User: How can a minibinder grip a site where exposed hydrophobic side chains lie beside charged ones? The target is a zinc ribbon family protein from Tissierellia.

Target sequence: MSFFNIYVERENMDFYQPILCSFCGKYGRYEAYIEYHVLRFFCIPLFIVKKKFFAVSTCCNNVYLIKNREKGFMIKRKQGHNVFLLEKDLELLTENDCHGTEAAL

Starting binder: GPPPTLEQVLGSTKKDNIATARKRMAELMRMLREAQERKKKEGGSAAILMEIMMLKSMLAQLMAAYIEVLKDPPDN

Computed backbone of the complex, before any changes:
């Protein structure tokens, strides 16, 4: 019998970075989100277990993990004007087919 | 007024969340020790054995979550 569960909550971090998408060739933006994983005892939240940071591209609706957690925390602390997300900072998690014909590499 | 945010209700930093997890584990460990002392005094009734098994399971689950808190990088 499990007494505890993990509840996931997402929050927009109000970060927008214009991009020229290398996947589809269209202009778009990365929009950044924080995801909280919260331990609950039955329905009572107890503490935050982990935080994850995601970027979503508006042109393709692709979802990326922000691997560079320092940049994620800077954005969360409203220091995002000092942050530029590079492709090496990101890991594709959810791919949408902007072209409908080719798989991602 | 506006409803409290998740971080306002819970600790916002890894340090706060570690402290909370440790406090809850200490509470469960105390309850487990007390149940084991009752078992020693009163014998191993089905009710006491079930309580001990429940507390061990709860502690194991909470410890697993605590380990995940420790793995999460610091907030800076």
């Amino acid at each position: 019998m499990s007494f505890f569960n993990i509840y996931v909550e997402r929050e927009n971090m109000d970060f927008y970075q214009p991009i020229l998408c290398s996947f589809c060739g269209k202009y778009g933006r990365y929009e950044a989100y924080i995801e909280y994983h919260v331990l609950r005892f039955f329905c009572i939240p107890l503490f935050i277990v982990k935080k994850k940071f995601f970027a979503v591209s508006t042109c393709c609706n692709n979802v990326y993990l922000i691997k560079n957690r320092e940049k994620g925390f800077m954005i969360k602390r409203k220091q995002g004007h000092n942050v530029f997300l590079l492709e090496k900072d990101l890991e594709l998690l959810t791919e949408n087919d902007c072209h409908g014909t080719e798989a991602a590499l | 007024g506006p409803p409290p945010t998740l971080e306002q209700v819970l600790g916002s930093t890894k340090k706060d969340n570690i402290a909370t997890a440790r406090k809850r584990m200490a509470e469960l460990m105390r309850m487990l020790r007390e149940a084991q002392e009752r078992k020693k005094k009163e014998g191993g009734s089905a009710a006491i054995l079930m309580e001990i098994m429940m507390l061990k399971s709860m502690l194991a689950q909470l410890m697993a979550a605590y380990i995940e808190v420790l793995k999460d990088p610091p907030d800076n």

Expert: It has to cover the greasy surface without stranding charges away from water. The starting binder brings three helices and a tail to the target's strands, N-terminus and a nearby helix. All structures and outcomes here are model predictions, and experiments might show otherwise. Each variant is compared with the reference, the best design so far.

User: In binder helix 3, M54 touches target F3, and A65 touches target L39 and F47. What do M54I and A65I do?

Expert: The variant is predicted to bind much more weakly, with no reliable placement on the target. Isoleucine may crowd the space alanine occupies, though either mutation could be responsible.

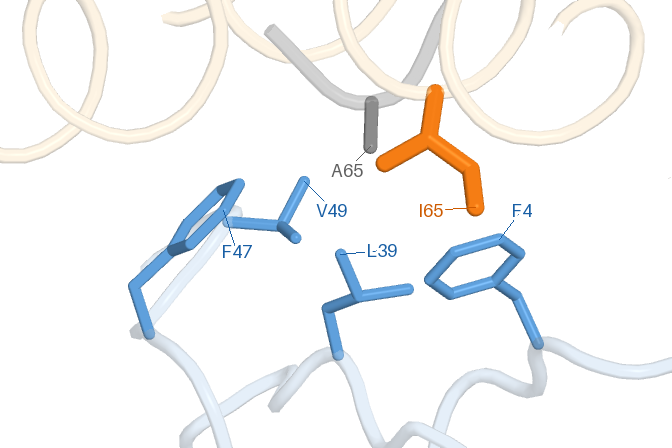
A65I near target L39 and F47, with the old side chain gray, the new one orange and target residues blue. Each close-up shows one of several predicted models, with close polar atoms joined by dashes; some don't hold up in repeat predictions, and the text doesn't count them.

User: What about V69Q with D72K? Binder V69 meets target F47 and V49. D72, in the tail, touches target K50, hydrogen-bonds to the K51 backbone and pairs with R69.

Expert: Predicted binding is far weaker, and the pose is uncertain. Lysine would face positive neighbors and glutamine a hydrophobic patch; both are plausible costs.

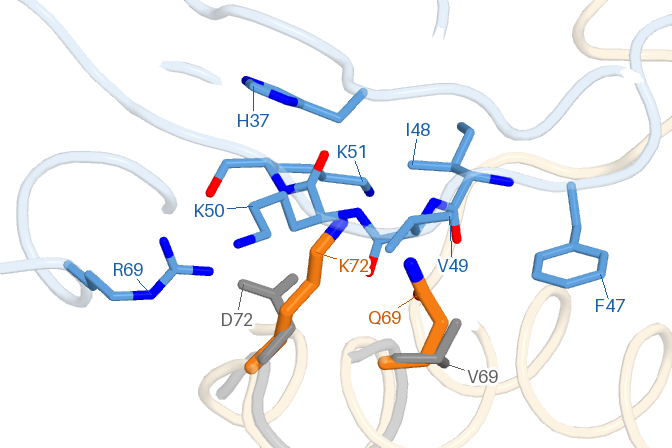
V69Q and D72K laid onto the earlier pose, near target F47, V49, K50 and R69.

User: Binder L62, in helix 3, lies against target F4 and F47. How does L62F fare?

Expert: This mutation alone is predicted to bind much more weakly. No dependable pose emerges, but the rigid ring may be too bulky here.

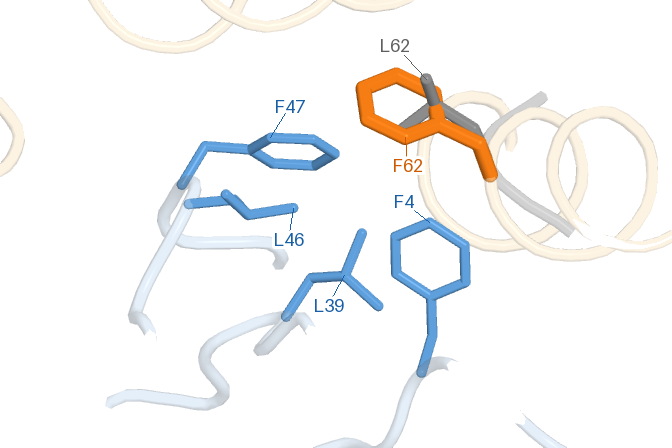
L62F among target F4, L39, L46 and F47.

User: And L6Y with P73Y? L6, in binder helix 1, contacts target Y36, V38 and I48, while tail residue P73 touches target R69.

Expert: The pair is expected to bind far more weakly. Without a trustworthy pose, contacts cannot say which tyrosine is at fault.

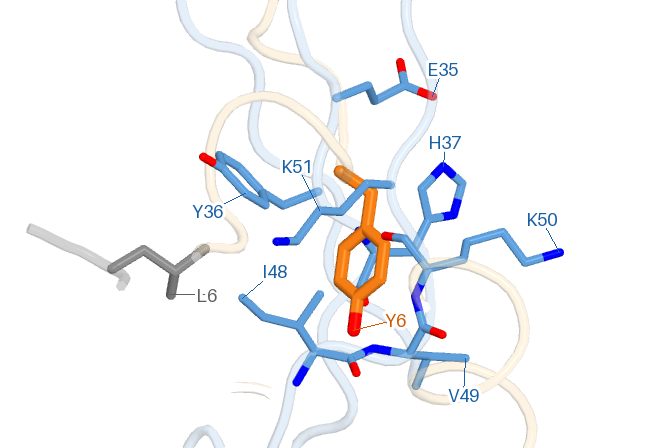
L6Y laid onto the earlier pose, near target Y36 and I48.

User: Suppose V69I and D72E go together, at the binder positions facing target F47 and V49, and K50, K51 and R69.

Expert: Predicted binding is about unchanged, so neither is kept. Both residues retain their partners, probably because their chemistry is conserved. Elsewhere, binder L6 trades target Y36 and I48 for Y7 and P45.

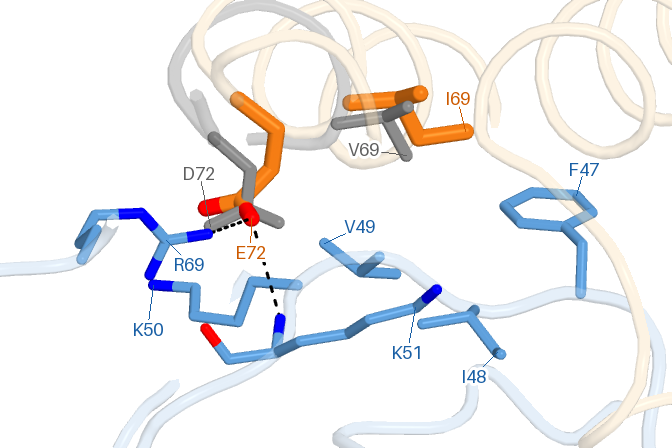
V69I and D72E beside target F47, V49, K50 and R69.

User: What if D72E accompanies Q61E instead? Q61, in binder helix 3, touches target F4 and hydrogen-bonds to the backbone of M1, F3 and F4.

Expert: This variant is predicted to bind more tightly and becomes the reference. E61 keeps the F3 and F4 backbone bonds and exchanges the M1 bond for one to target S2, while E72 keeps the same partners. A carboxylate accepts hydrogen bonds well, which may suit the target's N-terminus, although Q61E is not tested alone.

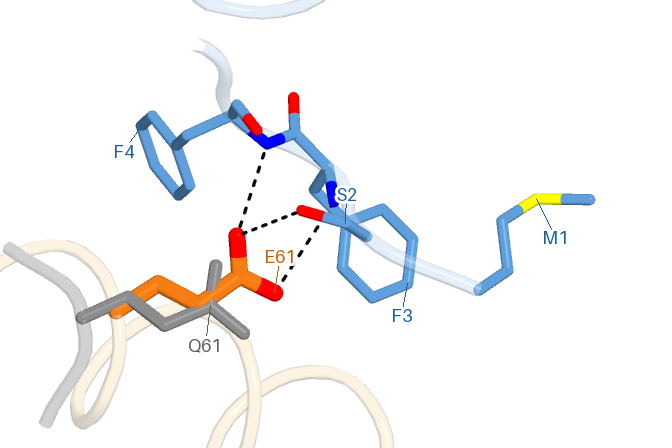
Q61E beside target M1, S2, F3 and F4.

User: In binder helix 2, N17 and T20 touch target F47, and N17 also contacts I48 and hydrogen-bonds to its backbone. What follows from N17V and T20V?

Expert: The prediction is for similar binding, and the reference stays. V17 keeps only F47, and V20 just grazes L46 and F47. New contacts from binder helix 1 to target P45 and L46 may offset the lost hydrogen bond.

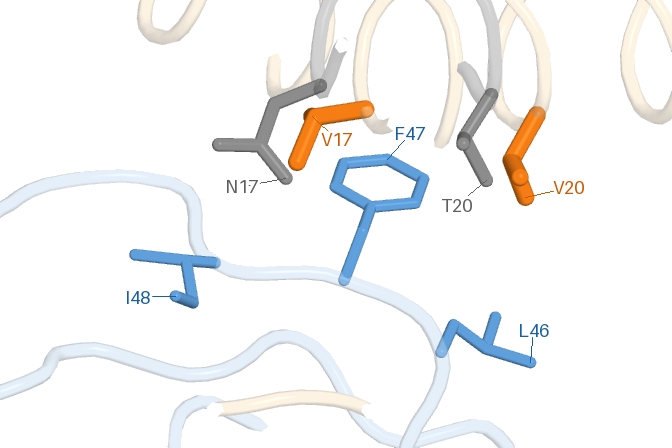
N17V and T20V near target L46, F47 and I48.

User: Binder E7, in helix 1, touches target Y36 and forms a salt bridge with K51. What does E7K do?

Expert: It makes no appreciable difference to predicted binding and is not kept. K7 finds no lasting partner, while binder V9 gains target P45, L46 and F47. The salt bridge seems dispensable, perhaps because helix 1 can settle differently.

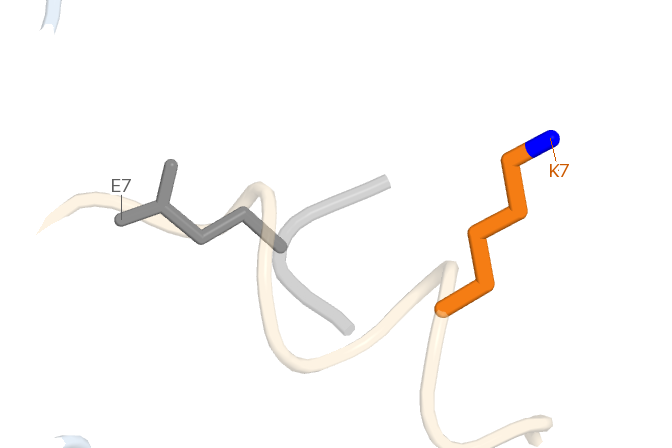
E7K with the old binder laid onto the new pose, and no target residue close enough to be drawn.

User: How about E61K with L62R? Binder E61 bonds to the target's N-terminal residues, and L62 meets target F4 and F47.

Expert: Together they are predicted to bind much more weakly, with no settled pose. Lysine cannot accept those hydrogen bonds, and arginine would bring charge among aromatic rings; either might suffice.

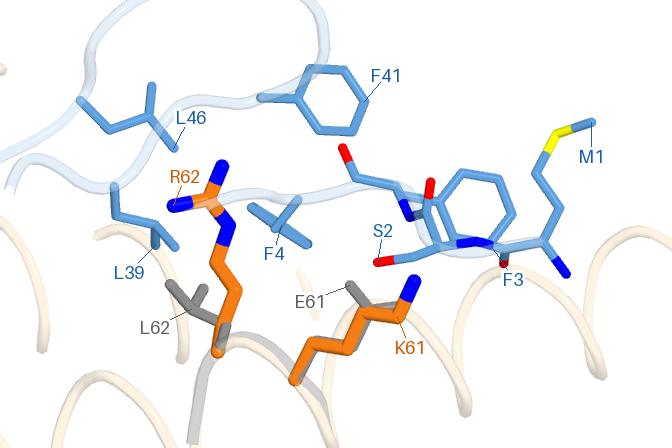
E61K and L62R laid onto the earlier pose, near target S2, F3, F4 and L39.

User: L10, in binder helix 1, rests against target P45, L46 and F47. What happens with L10K?

Expert: The variant is predicted to bind more tightly, so K10 joins the reference. It reaches a different patch, touching target Y36 and forming salt bridges with target E9 and E11. Binder V9 picks up P45, and binder P4 meets I44. The likely gain is charge pairing while neighbors take over some of the hydrophobic cover.

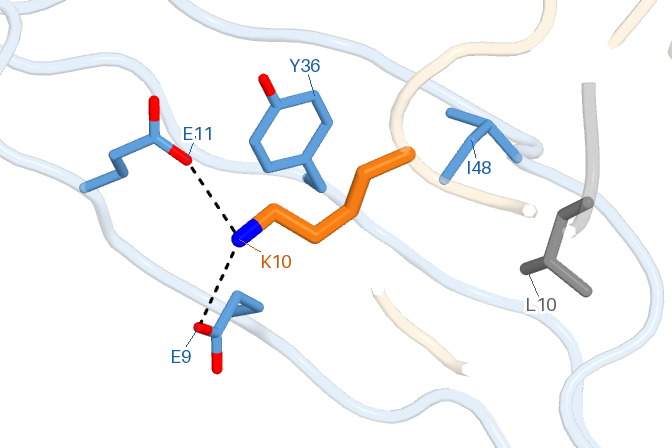
L10K near target E9, E11 and Y36, with the old binder laid onto the new pose.

User: Back in binder helix 2, A21 touches target F47 and R24 only brushes L46. What of A21V and R24F?

Expert: Modelled binding is weaker, and both are dropped. V21 still meets F47, and F24 now lies against L46. These contacts do not explain the loss.

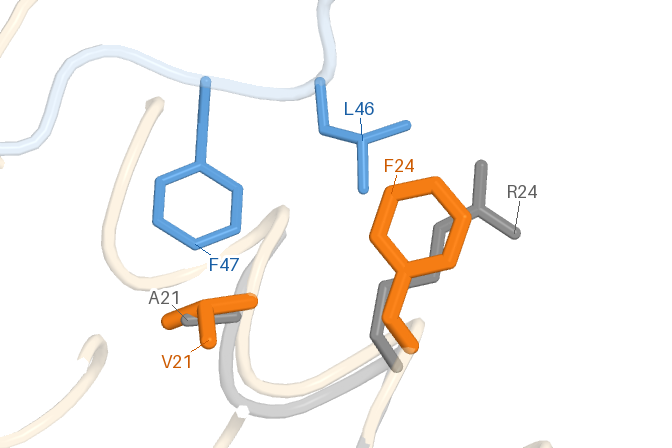
A21V and R24F beside target L46 and F47.

User: Binder loop residue S12 makes a backbone hydrogen bond to target K51, and P73 touches target R69. How do S12G and P73Y fare?

Expert: They are predicted to bind more tightly, and both are carried forward. G12 keeps the backbone bond, while Y73 spreads across target R69, E70 and F73. The broad ring plausibly covers that helix better, but glycine may contribute too. This also casts suspicion on L6Y in the earlier tyrosine pair, though the background differs.

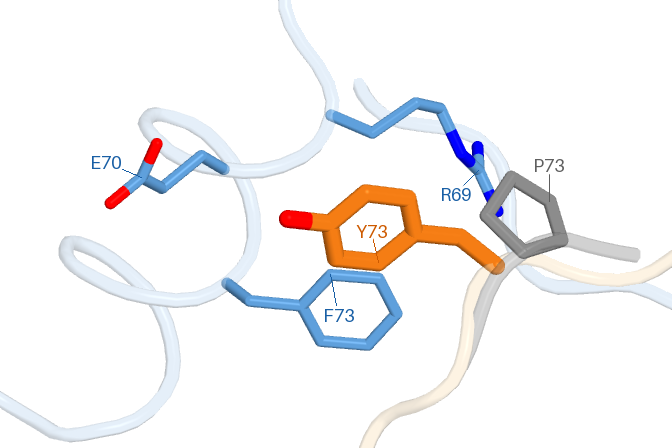
P73Y against target R69, E70 and F73.

User: D75, in the binder tail, pairs with target K51 and touches target F73. What about D75A?

Expert: Here the variant is expected to bind more weakly. Alanine retains F73 but loses the salt bridge, and binder G12 loses its bond to K51 as well. The aspartate may help hold that region together.

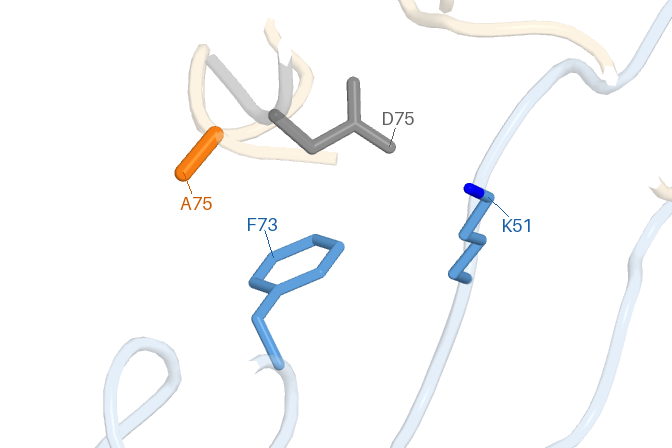
D75A near target K51 and F73.

User: What if K10L and E61Q restore the starting residues? Binder K10 pairs with target E9 and E11, and E61 bonds to target S2, F3 and F4.

Expert: Predicted binding becomes far weaker, and the placement is unreliable. That fits a role for these charged residues without separating them. The starting binder has a defined pose with L10 and Q61, so context probably matters too.

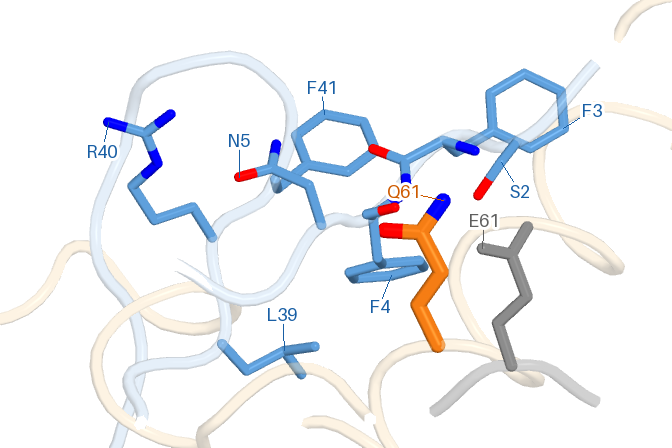
E61Q laid onto the earlier pose, near target S2, F3 and F4.

User: In helix 1, binder L6 now touches target E9 and V38, and binder V9 touches P45, L46 and F47. What do L6W and V9Y do?

Expert: The variant is predicted to bind much more weakly. W6 keeps only target E9 and Y9 only P45, while binder K10 stops resting against E9. The large rings seem to keep the helix from seating closely.

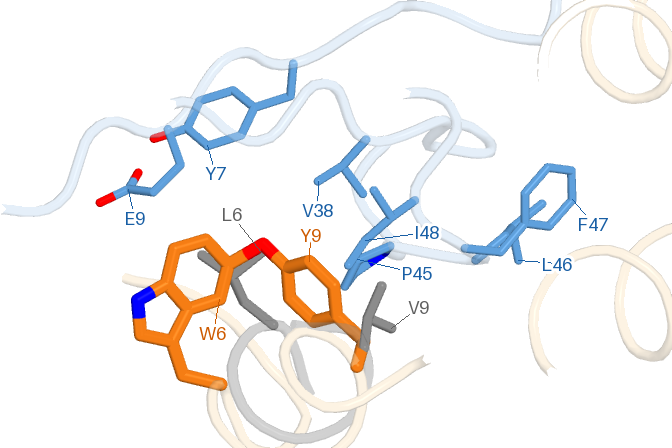
L6W and V9Y near target E9, V38, P45 and F47.

User: And L62I, where the binder's leucine meets target F4 and F47?

Expert: It is predicted to bind about as tightly, so leucine stays. Isoleucine touches the same rings, suggesting that a branched aliphatic side chain of this size fits.

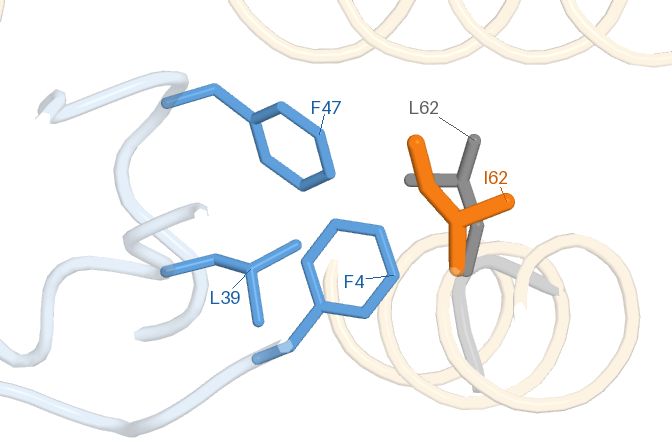
L62I beside target F4, L39 and F47.

User: Binder E68, in helix 3, touches target V49, and E72 forms salt bridges with target K50 and R69. How about E68Q with E72G?

Expert: The pair is predicted to bind more weakly. Q68 still meets V49, but G72 has no persistent contact, and binder Y73 loses target F73. The missing salt bridges are the likelier cause, though neither mutation is isolated.

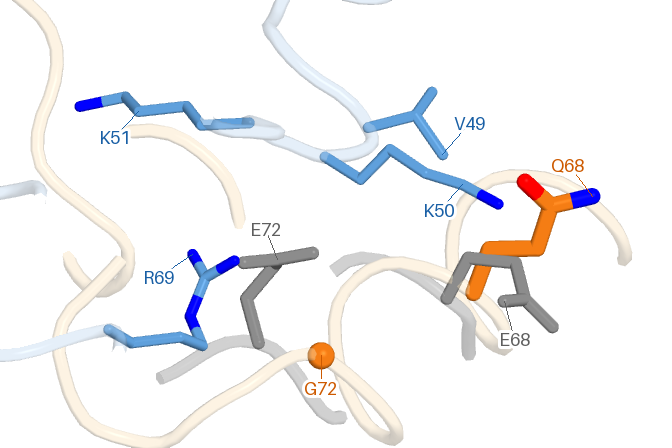
E68Q and E72G near target V49, K50 and R69.

User: What about L62M with D75K? Binder L62 contacts target F4 and F47, and D75 contacts target K51 and F73.

Expert: Far weaker binding is predicted. M62 keeps its partners and adds target L39, but K75 makes no stable contact. Binder G12 loses its K51 bond, and Y73 loses target R69 and F73. Repulsion from K51 would fit the D75A result, although methionine may share the blame.

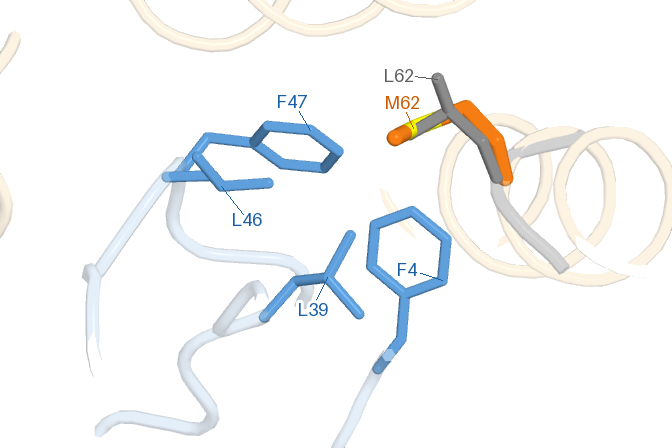
L62M among target F4, L39, L46 and F47.

User: Which design comes out best overall?

Expert: The one carrying L10K, S12G, Q61E, D72E and P73Y. It is predicted to bind much more tightly than the start, with a well-defined interface.

Final binder: GPPPTLEQVKGGTKKDNIATARKRMAELMRMLREAQERKKKEGGSAAILMEIMMLKSMLAELMAAYIEVLKEYPDN

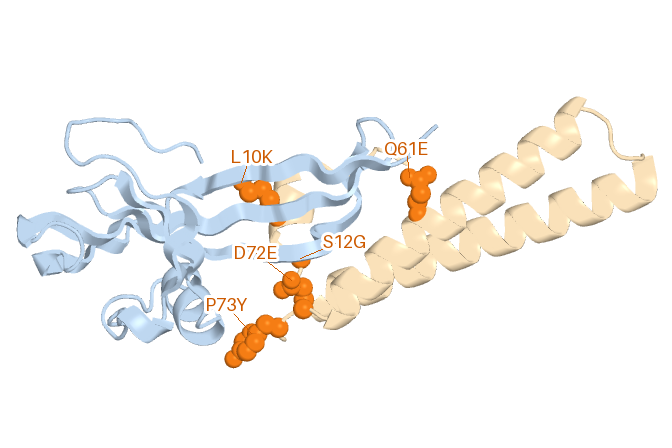
The final complex, with the target pale blue, the binder pale orange and side chains that differ from the start as orange spheres.

User: So what does this target want from a binder?

Expert: The predictions favor a close-fitting hydrophobic center with matched charges around it. Binder M54, M58, L62, A65 and V69 cover target F3, F4, L39, F41 and F47, with V9, N17, T20 and A21 also meeting F47. Position 62 suits leucine or isoleucine, but not phenylalanine.

Around that center, they favor lysine at binder position 10 for target E9 and E11, glutamate at 61 for the N-terminus, and acids at 72 and 75 for target K50, R69 and K51. Tyrosine at 73, introduced with glycine at 12, covers the target helix. Binder position 7 tolerates either charge.

The things to avoid, judging mostly from paired mutations, are large rings at binder positions 6 and 9, extra bulk at 21 and 65, positive charge at 61, 62, 72 or 75, and removal of the tail's acidic side chains.